# Reading a minibinder interface on beta-phosphoglucomutase

A methionine sits on a helix of bacterial beta-phosphoglucomutase, about one turn from a pair of arginines. This enzyme is the target, and the binder is a 64-residue miniprotein with two helices.

Target sequence: MKQAVIFDMDGVLVASGPAHKASWQMLARRHGLNISDQQFSGTFGMASREIIRQLWGDVSPDRVSALDDEKEAIYRELITGMVPLMIGAREVLAALAQAAFVLAVATSGPPANMNLVLDETRLRPFFAAAVNSFDVPRGKPAPDVFLGAAERLGVPPRQCLVIEDAPVGVEAALAAGMRVAALAGTHAPATLAAAGAHRVVSRLAEIQPALVNELLTVAR

Starting binder: VPYADLSPDERELRARYREGIYRVLLEDEREKEERKRAAGEPTLTPREFEARLMRIFRRMTSDQ

The two are predicted to dock like this:
């Protein structure tokens, strides 16, 4: 029976937090906003639309889309040529593939971000499916991105382990009927456990075949 | 995490995205000065420009 591991991208495959923070700071600066360090700290982990609402107030959906597009273009400019691959990512993907797990990536990011990351890191060959925010109608915490990945892999949700780093992604994985291992760092281990993660790890290298087997071979 | 406790790979990663930040910031600040010049507004001297650029860069790259 096929078993799958579905990876989030930001905070899991790429150490992108600093670059995403910088992209918001640059966007705000381009638009003449004076945003305190505390205001920026308070946006960490929020969806782009909510960040835009917090920084620009209530603006039209078209304005939200334009600001988000500009922010993501800045992000891509910051990381082009130097995509910050998460330590251990290639090794974990190789180990899981060697153990015959089917792999996918599922991201809240737009296709341009996903393609930039997968192409520059040369990780694309590891993945039998790659799902981005344009492929599904609803973003996290809705389960759509993970269910879309599982469908493309031909693997039932109960045979899928999601690797996430944020509470909203843990929630999405649980809503998909999947198991979830959470990588602590951006969010504290207690926060990820409270969101319902079945395992919290401190390093990506801990996601070895034995752990995946343990989490997918639950006696219930 | 303090810089001294970073692994060599983590130090390289930090250096890389700081370079990216500087590059994008420099281009943005130059464009602002060019728009001021085209509009007939006062522009910064090279020394004033460098001082402002470095002040912004340090603020953006601090771990606060």

Every structure and binding outcome here is computed, and none rests on an experiment. Each step makes its replacements in the best design so far and is compared with that design.

## The binder's tail

The first step puts leucine in place of Gln64, the binder's last residue. The starting design has no reliably modelled position on the target, so the glutamine has no contacts to describe. Is the binder predicted to bind better with leucine?

Yes, far better. The binder now takes a definite position, with Leu64 against target Pro18. A nonpolar side chain on the proline ring probably anchors the tail. Leu64 is carried forward.

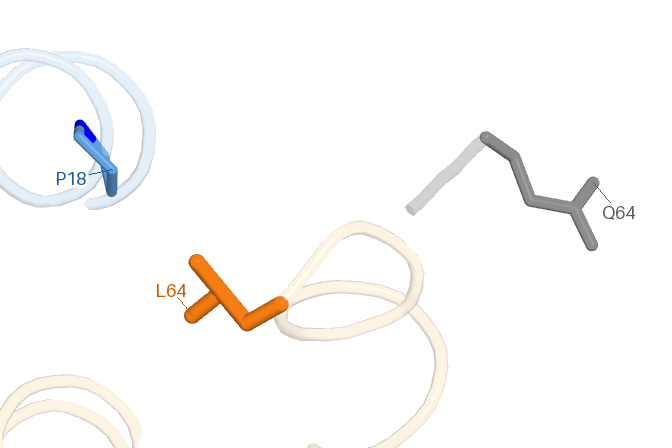
Leucine (orange) in place of Gln64 (gray) beside target Pro18 (blue), with the old binder overlaid on the new pose. Here and below, any dashes link polar atoms that lie close in one sampled model; only those that persist from model to model count as bonds in the text.

## The binder's acidic side chains

Binder Asp28, in the first helix, forms a salt bridge with target Arg30. Is predicted binding enhanced by glutamine in place of Asp28?

No, it is diminished. Gln28 lies against target Met26 and Arg30, hydrogen bonding to the arginine and to the methionine's backbone, while binder Met60 loses contact with target Ala22. These neutral contacts apparently do not repay the loss of a charge pair, and Asp28 stays.

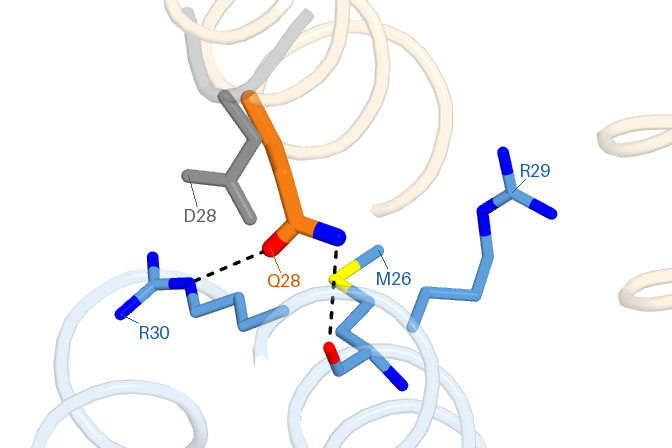
Glutamine in place of Asp28, with target Met26, Arg29 and Arg30.

Binder Glu10 grazes target Ile87, and binder Asp63 forms a salt bridge with target Lys21. Is a variant with isoleucine in place of Glu10 and valine in place of Asp63 predicted to bind more strongly?

No, it appears to bind far more weakly, and no dependable complex emerges. Losing the tail's salt bridge is a plausible cause, but the two replacements cannot be judged separately. Neither is kept.

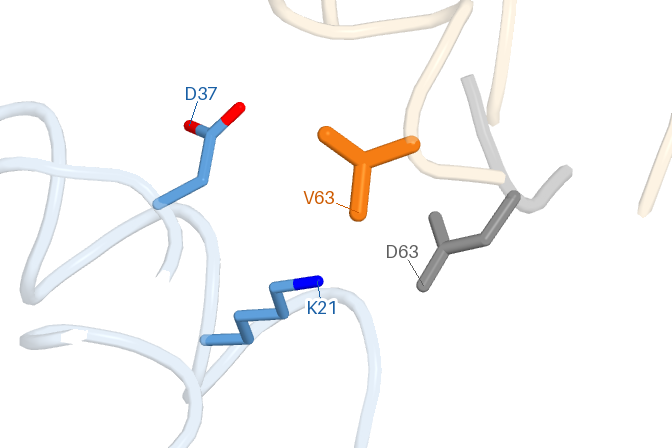
Valine in place of Asp63, overlaid on the earlier pose near target Lys21 and Asp37.

Asparagine resembles aspartate in size and shape. What would you anticipate from asparagine in place of Asp28, the binder's partner for target Arg30?

A decline in predicted binding. The binder sits differently, and Asn28 only brushes target Gln25 and Arg29. Since both neutral amides fall short here, the negative charge seems to be what counts, and the aspartate remains.

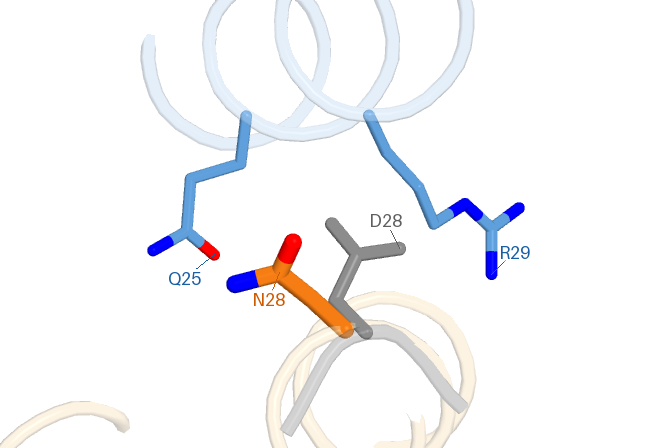
Asparagine in place of Asp28 near target Gln25 and Arg29, with the old binder overlaid on the new pose.

Next door, binder Glu29 forms a salt bridge with target Arg29. Where does glutamine in place of Glu29 belong: stronger binder, weaker binder or no change?

It is predicted to be a far weaker binder. Gln29 still hydrogen bonds to target Arg29, so the loss probably reflects the missing charge attraction. Glu29 stays.

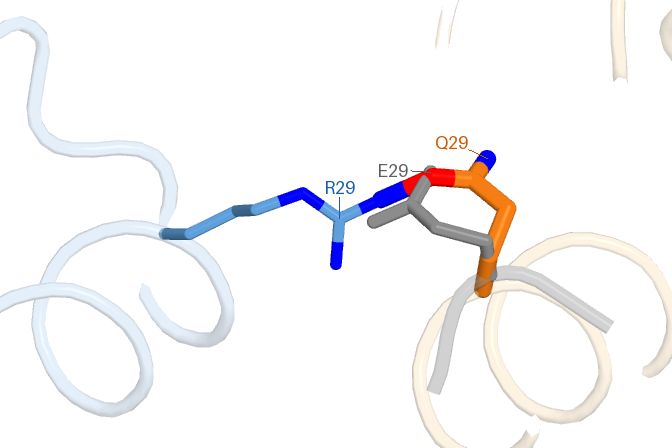
Glutamine in place of binder Glu29, facing target Arg29.

Binder Gly20 lightly touches target Leu78, while binder Asp28 pairs with target Arg30. If you were considering ordering a variant with glutamine in place of Gly20 and tyrosine in place of Asp28, should you expect better or worse binding?

Far worse, by the prediction, which finds no convincing placement for the binder. Removing the acid fits the earlier declines at position 28, though added bulk at position 20 may contribute. Both replacements are dropped.

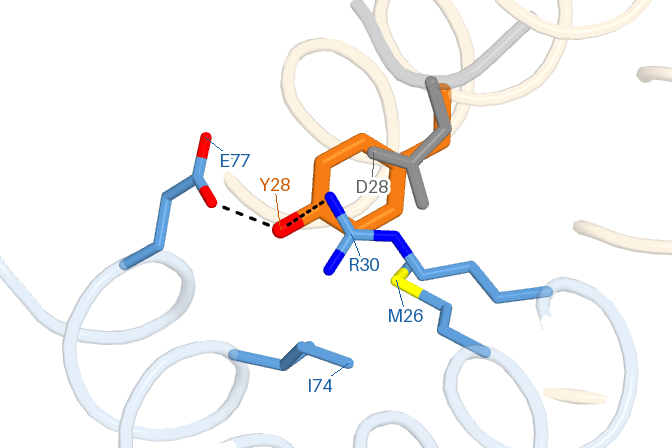
Tyrosine in place of Asp28, with target Met26, Arg30, Ile74 and Glu77.

## The target's loops and the binder's amino end

Binder Tyr17 hydrogen bonds to the backbone of target Ala15 and rests against target Pro18, Ala19 and Pro84. Does the modelled binder bind better with glutamine in place of Tyr17?

Yes, the prediction is far better. Gln17 keeps the backbone bond and the contact with target Pro18. Binder Leu13 gains contacts with target Ala15 and Ile87, and binder Asp9 also reaches Ile87, although binder Ile21 and Met60 lose target Met26 and Ala22, respectively. The slimmer side chain may let this end of the helix settle against the loops. Gln17 joins Leu64 in the best design so far.

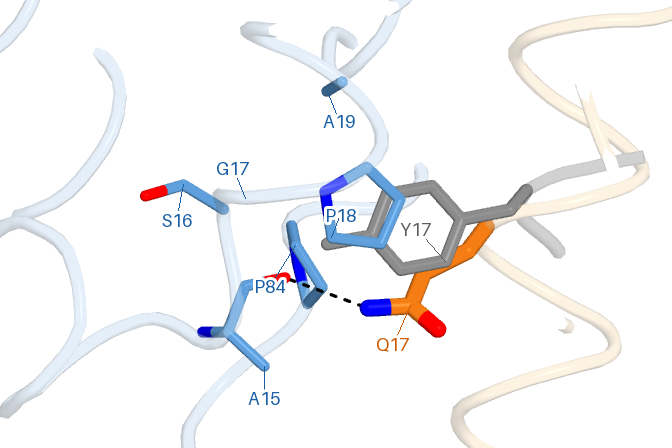
Glutamine in place of Tyr17, with target Ala15 through Ala19 and Pro84.

Binder Arg16 lies along target Met82 and hydrogen bonds to the backbone of target Val83. Is computed binding enhanced by methionine in place of Arg16?

No, it is essentially unaltered. Met16 contacts target Met82 and Pro84, and the added nonpolar contact may offset the lost hydrogen bond. Arg16 is retained.

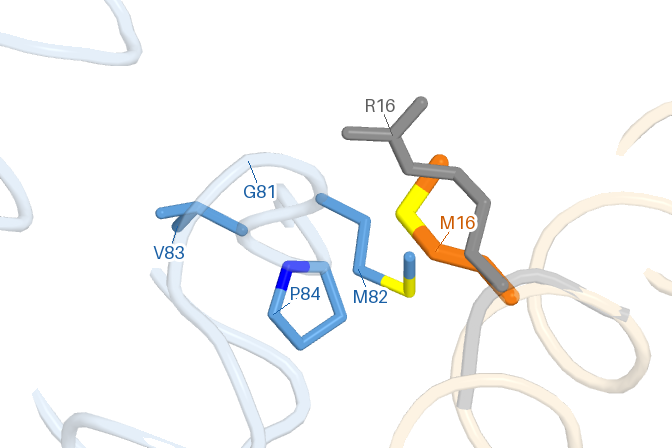
Methionine in place of Arg16, beside target Gly81, Met82, Val83 and Pro84.

Binder Ser7, in the loop before the first helix, makes no lasting contact with the target. Is threonine in place of Ser7 predicted to strengthen binding?

No, it appears comparable. Thr7 also stays clear of the target, which probably explains why its extra methyl group matters so little. Ser7 stays.

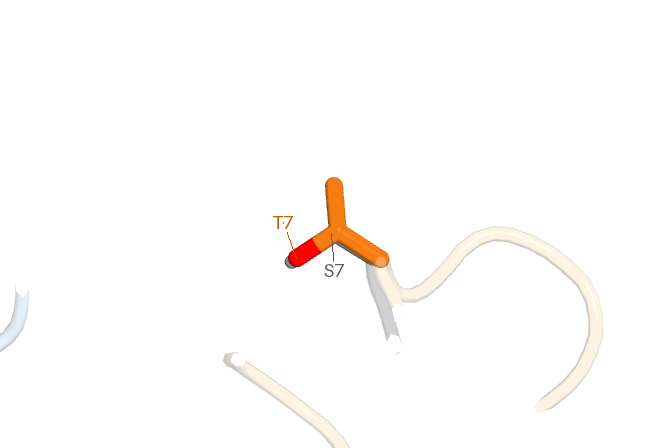
Threonine in place of Ser7, with no target residue near enough to show.

## Along the first helix

Binder Glu19 rests on target Met82, and binder Glu27 has no consistent partner on the target. What outcome would you anticipate from arginine in place of Glu19 together with lysine in place of Glu27?

An improvement in predicted binding. Arg19 only skims target Met82, while Lys27 forms a salt bridge with target Glu77 despite lying near the positive target Arg30. The new pair is a plausible reason, but neither replacement is tested alone. Both are carried forward.

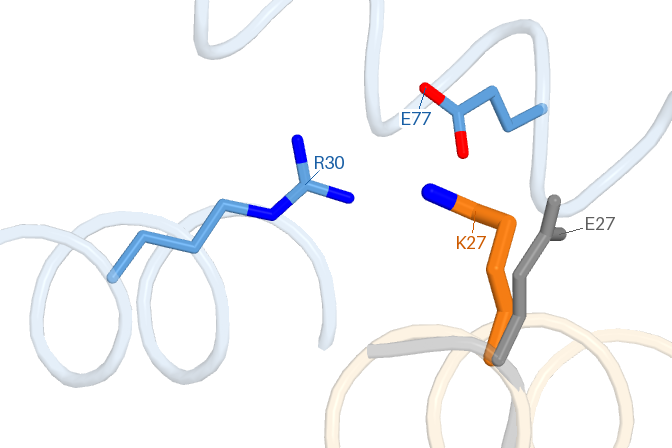
Lysine in place of Glu27, with target Arg30 and Glu77.

Binder Leu13 nestles among target Ala15, Pro84 and Ile87. Would you class arginine in place of Leu13 as a stronger binder, a weaker binder or no change?

A weaker binder, as modelled. Arg13 still touches target Ala15 and Pro84, and binder Gln17 gains contact with that proline, but binder positions 9 and 13 both lose target Ile87. This nonpolar patch probably suits a charged side chain poorly, and Leu13 stays.

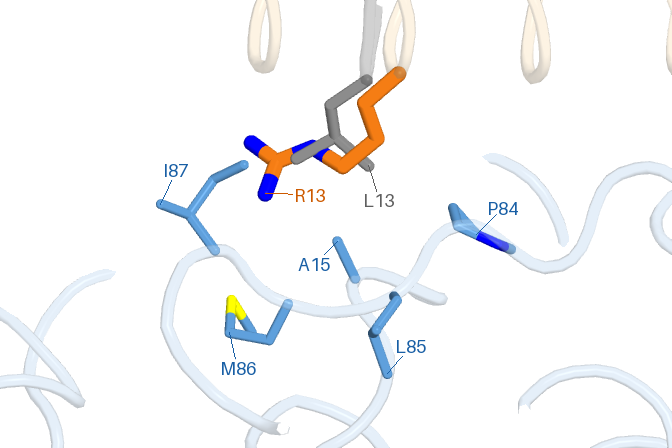
Arginine in place of Leu13, near target Ala15, Pro84 and Ile87.

Binder Val24 sits against target Met26, Glu77 and Leu78. Before ordering a variant with tryptophan in place of Val24, would you expect it to bind better or worse than the best design so far?

Worse; predicted binding drops. Trp24 keeps those neighbors, adds target Arg30 and Ile74, and hydrogen bonds to target Glu77, while binder Leu25 gains contact with target Met26. However, binder Lys27 loses its salt bridge to Glu77 and no longer lies near Arg30. The large ring may disturb the local fit, and it is not kept.

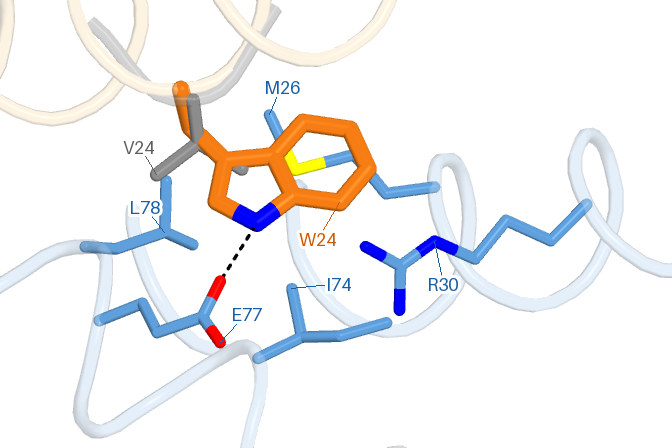
Tryptophan in place of Val24, among target Met26, Arg30, Ile74, Glu77 and Leu78.

The next step offers a flexible side chain to the same target residues, Met26, Glu77 and Leu78. Is binding predicted to be better with methionine in place of Val24?

No, worse. Met24 keeps those contacts and reaches target Ile74, while binder Lys27 leans onto target Glu77 and away from target Arg30. The salt bridge survives this time, so its loss cannot explain both declines. The contacts give no clear cause, though both replacements are larger than valine and may crowd the site. Val24 remains.

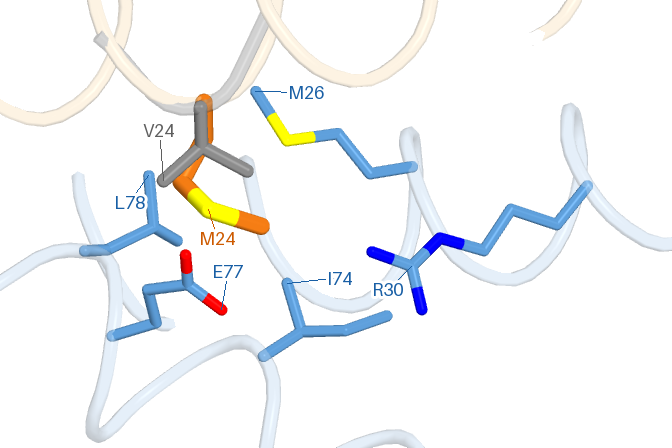
Methionine in place of Val24, among target Met26, Arg30, Ile74, Glu77 and Leu78.

## Around target Met82 and Pro84

Binder Leu13 contacts target Ala15, Pro84 and Ile87, and binder Gly20 just reaches target Leu78 and Met82. Is modelled binding enhanced by serine in place of Leu13 with phenylalanine in place of Gly20?

No, it is greatly diminished. Phe20 lies on target Gly81 and Met82, but Ser13 only grazes target Pro84. Binder Asp9 and Glu10 lose target Ile87, and binder Arg23 loses its hydrogen bond to the backbone of target Thr80. Serine may leave the nonpolar patch uncovered, the ring may prop the helix away, or both. Neither is kept.

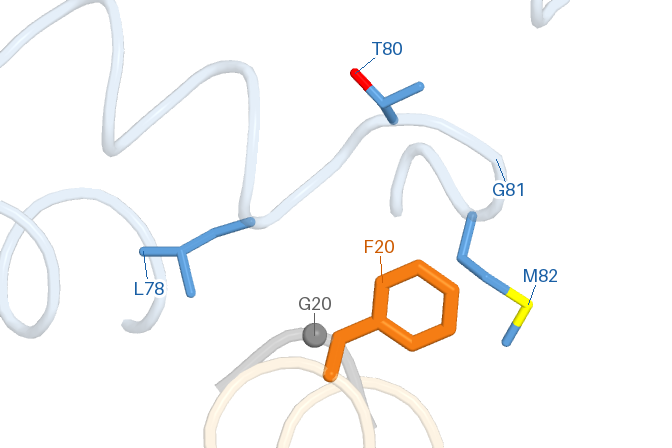
Phenylalanine in place of Gly20, with target Leu78, Thr80, Gly81 and Met82.

Binder Glu10 now rests on target Ile87, while binder Arg16 contacts target Met82 and bonds to the backbone of target Val83. Is a variant with valine in place of Glu10 and tryptophan in place of Arg16 predicted to bind more strongly?

No, it appears to bind more weakly. Val10 still meets target Ile87, and Trp16 covers target Met82, Val83 and Pro84 without the backbone bond. Binder Ser7 gains a hydrogen bond to target Glu91 and binder Pro8 meets target Leu85, while binder Asp9 loses Ile87. These mixed changes do not single out a cause, and the pair is set aside.

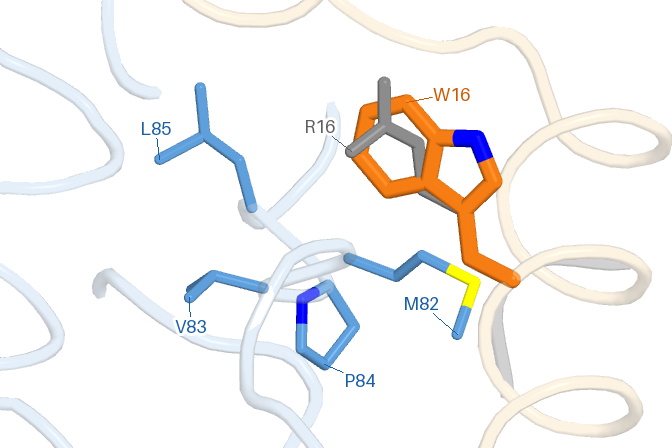
Tryptophan in place of Arg16, beside target Met82, Val83, Pro84 and Leu85.

Binder Gly20 has only glancing contact with target Leu78 and Met82, as does binder Leu25 with target Met26. What would you anticipate from serine in place of Gly20 and aspartate in place of Leu25?

A steep decline in predicted binding, with no trustworthy placement on the target. Position 20 may lack room for a side chain, or a charge may be costly beside target Met26; this step cannot separate the two. The best design so far is unchanged.

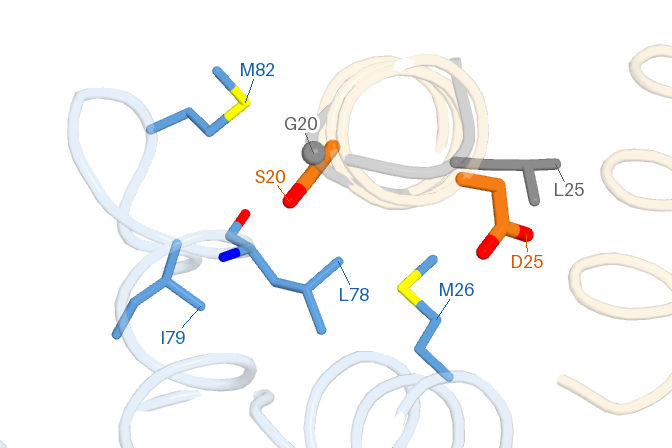
Serine in place of Gly20 and aspartate in place of Leu25, overlaid on the earlier pose with target Met26, Leu78, Ile79 and Met82.

Binder Leu13 sits among target Ala15, Pro84 and Ile87, and binder Gln17 hydrogen bonds to the backbone of that alanine. Does methionine in place of Leu13 with lysine in place of Gln17 make a stronger binder, a weaker binder or no change?

A far weaker binder in the prediction. Met13 keeps the leucine's partners, and Lys17 touches target Ala15, Pro18 and Pro84 but lacks the backbone bond. Trading that bond for a charge in nonpolar surroundings could explain the drop, although the methionine may share responsibility. Neither is adopted.

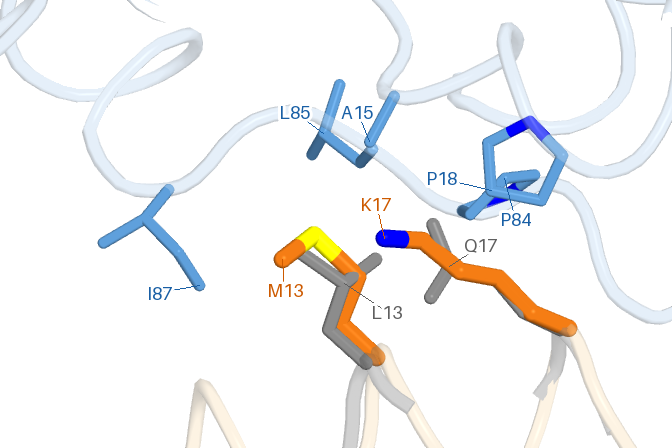
Methionine in place of Leu13 and lysine in place of Gln17, with target Ala15, Pro18, Pro84 and Ile87.

## The whole interface

The best design overall carries Gln17, Arg19, Lys27 and Leu64. Its interface is modelled with confidence, and it is predicted to bind far better than the start.

Final binder: VPYADLSPDERELRARQRRGIYRVLLKDEREKEERKRAAGEPTLTPREFEARLMRIFRRMTSDL

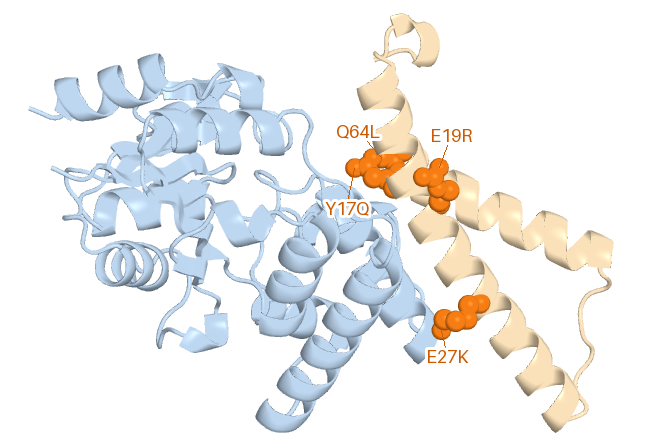
The final complex, with the target pale blue, the binder pale orange and the side chains that differ from the start as orange spheres.

The predictions favor acids at binder positions 28 and 29, facing target Arg30 and Arg29; neutral amides do worse at both. Binder Lys27, Arg59 and Asp63 add salt bridges to target Glu77, Asp37 and Lys21, respectively, though their separate contributions are untested.

They also favor nonpolar side chains of moderate size: binder Leu64 on target Pro18, binder Leu13 among target Ala15, Pro84 and Ile87, and binder Val24 against target Met26 and Leu78. Binder Ile21, Ile56 and Met60 extend this packing. At binder position 17, glutamine supplies the bond to the target backbone with less bulk than tyrosine, while position 16 accepts arginine or methionine.

The changes to avoid in the binder, on these predictions, are neutralizing the paired acids, enlarging Val24 and putting arginine at position 13. Gly20 is safest left alone, although it is only ever replaced alongside another residue. On this surface, a side chain that touches more of the target is often predicted to bind no better than a smaller one that fits.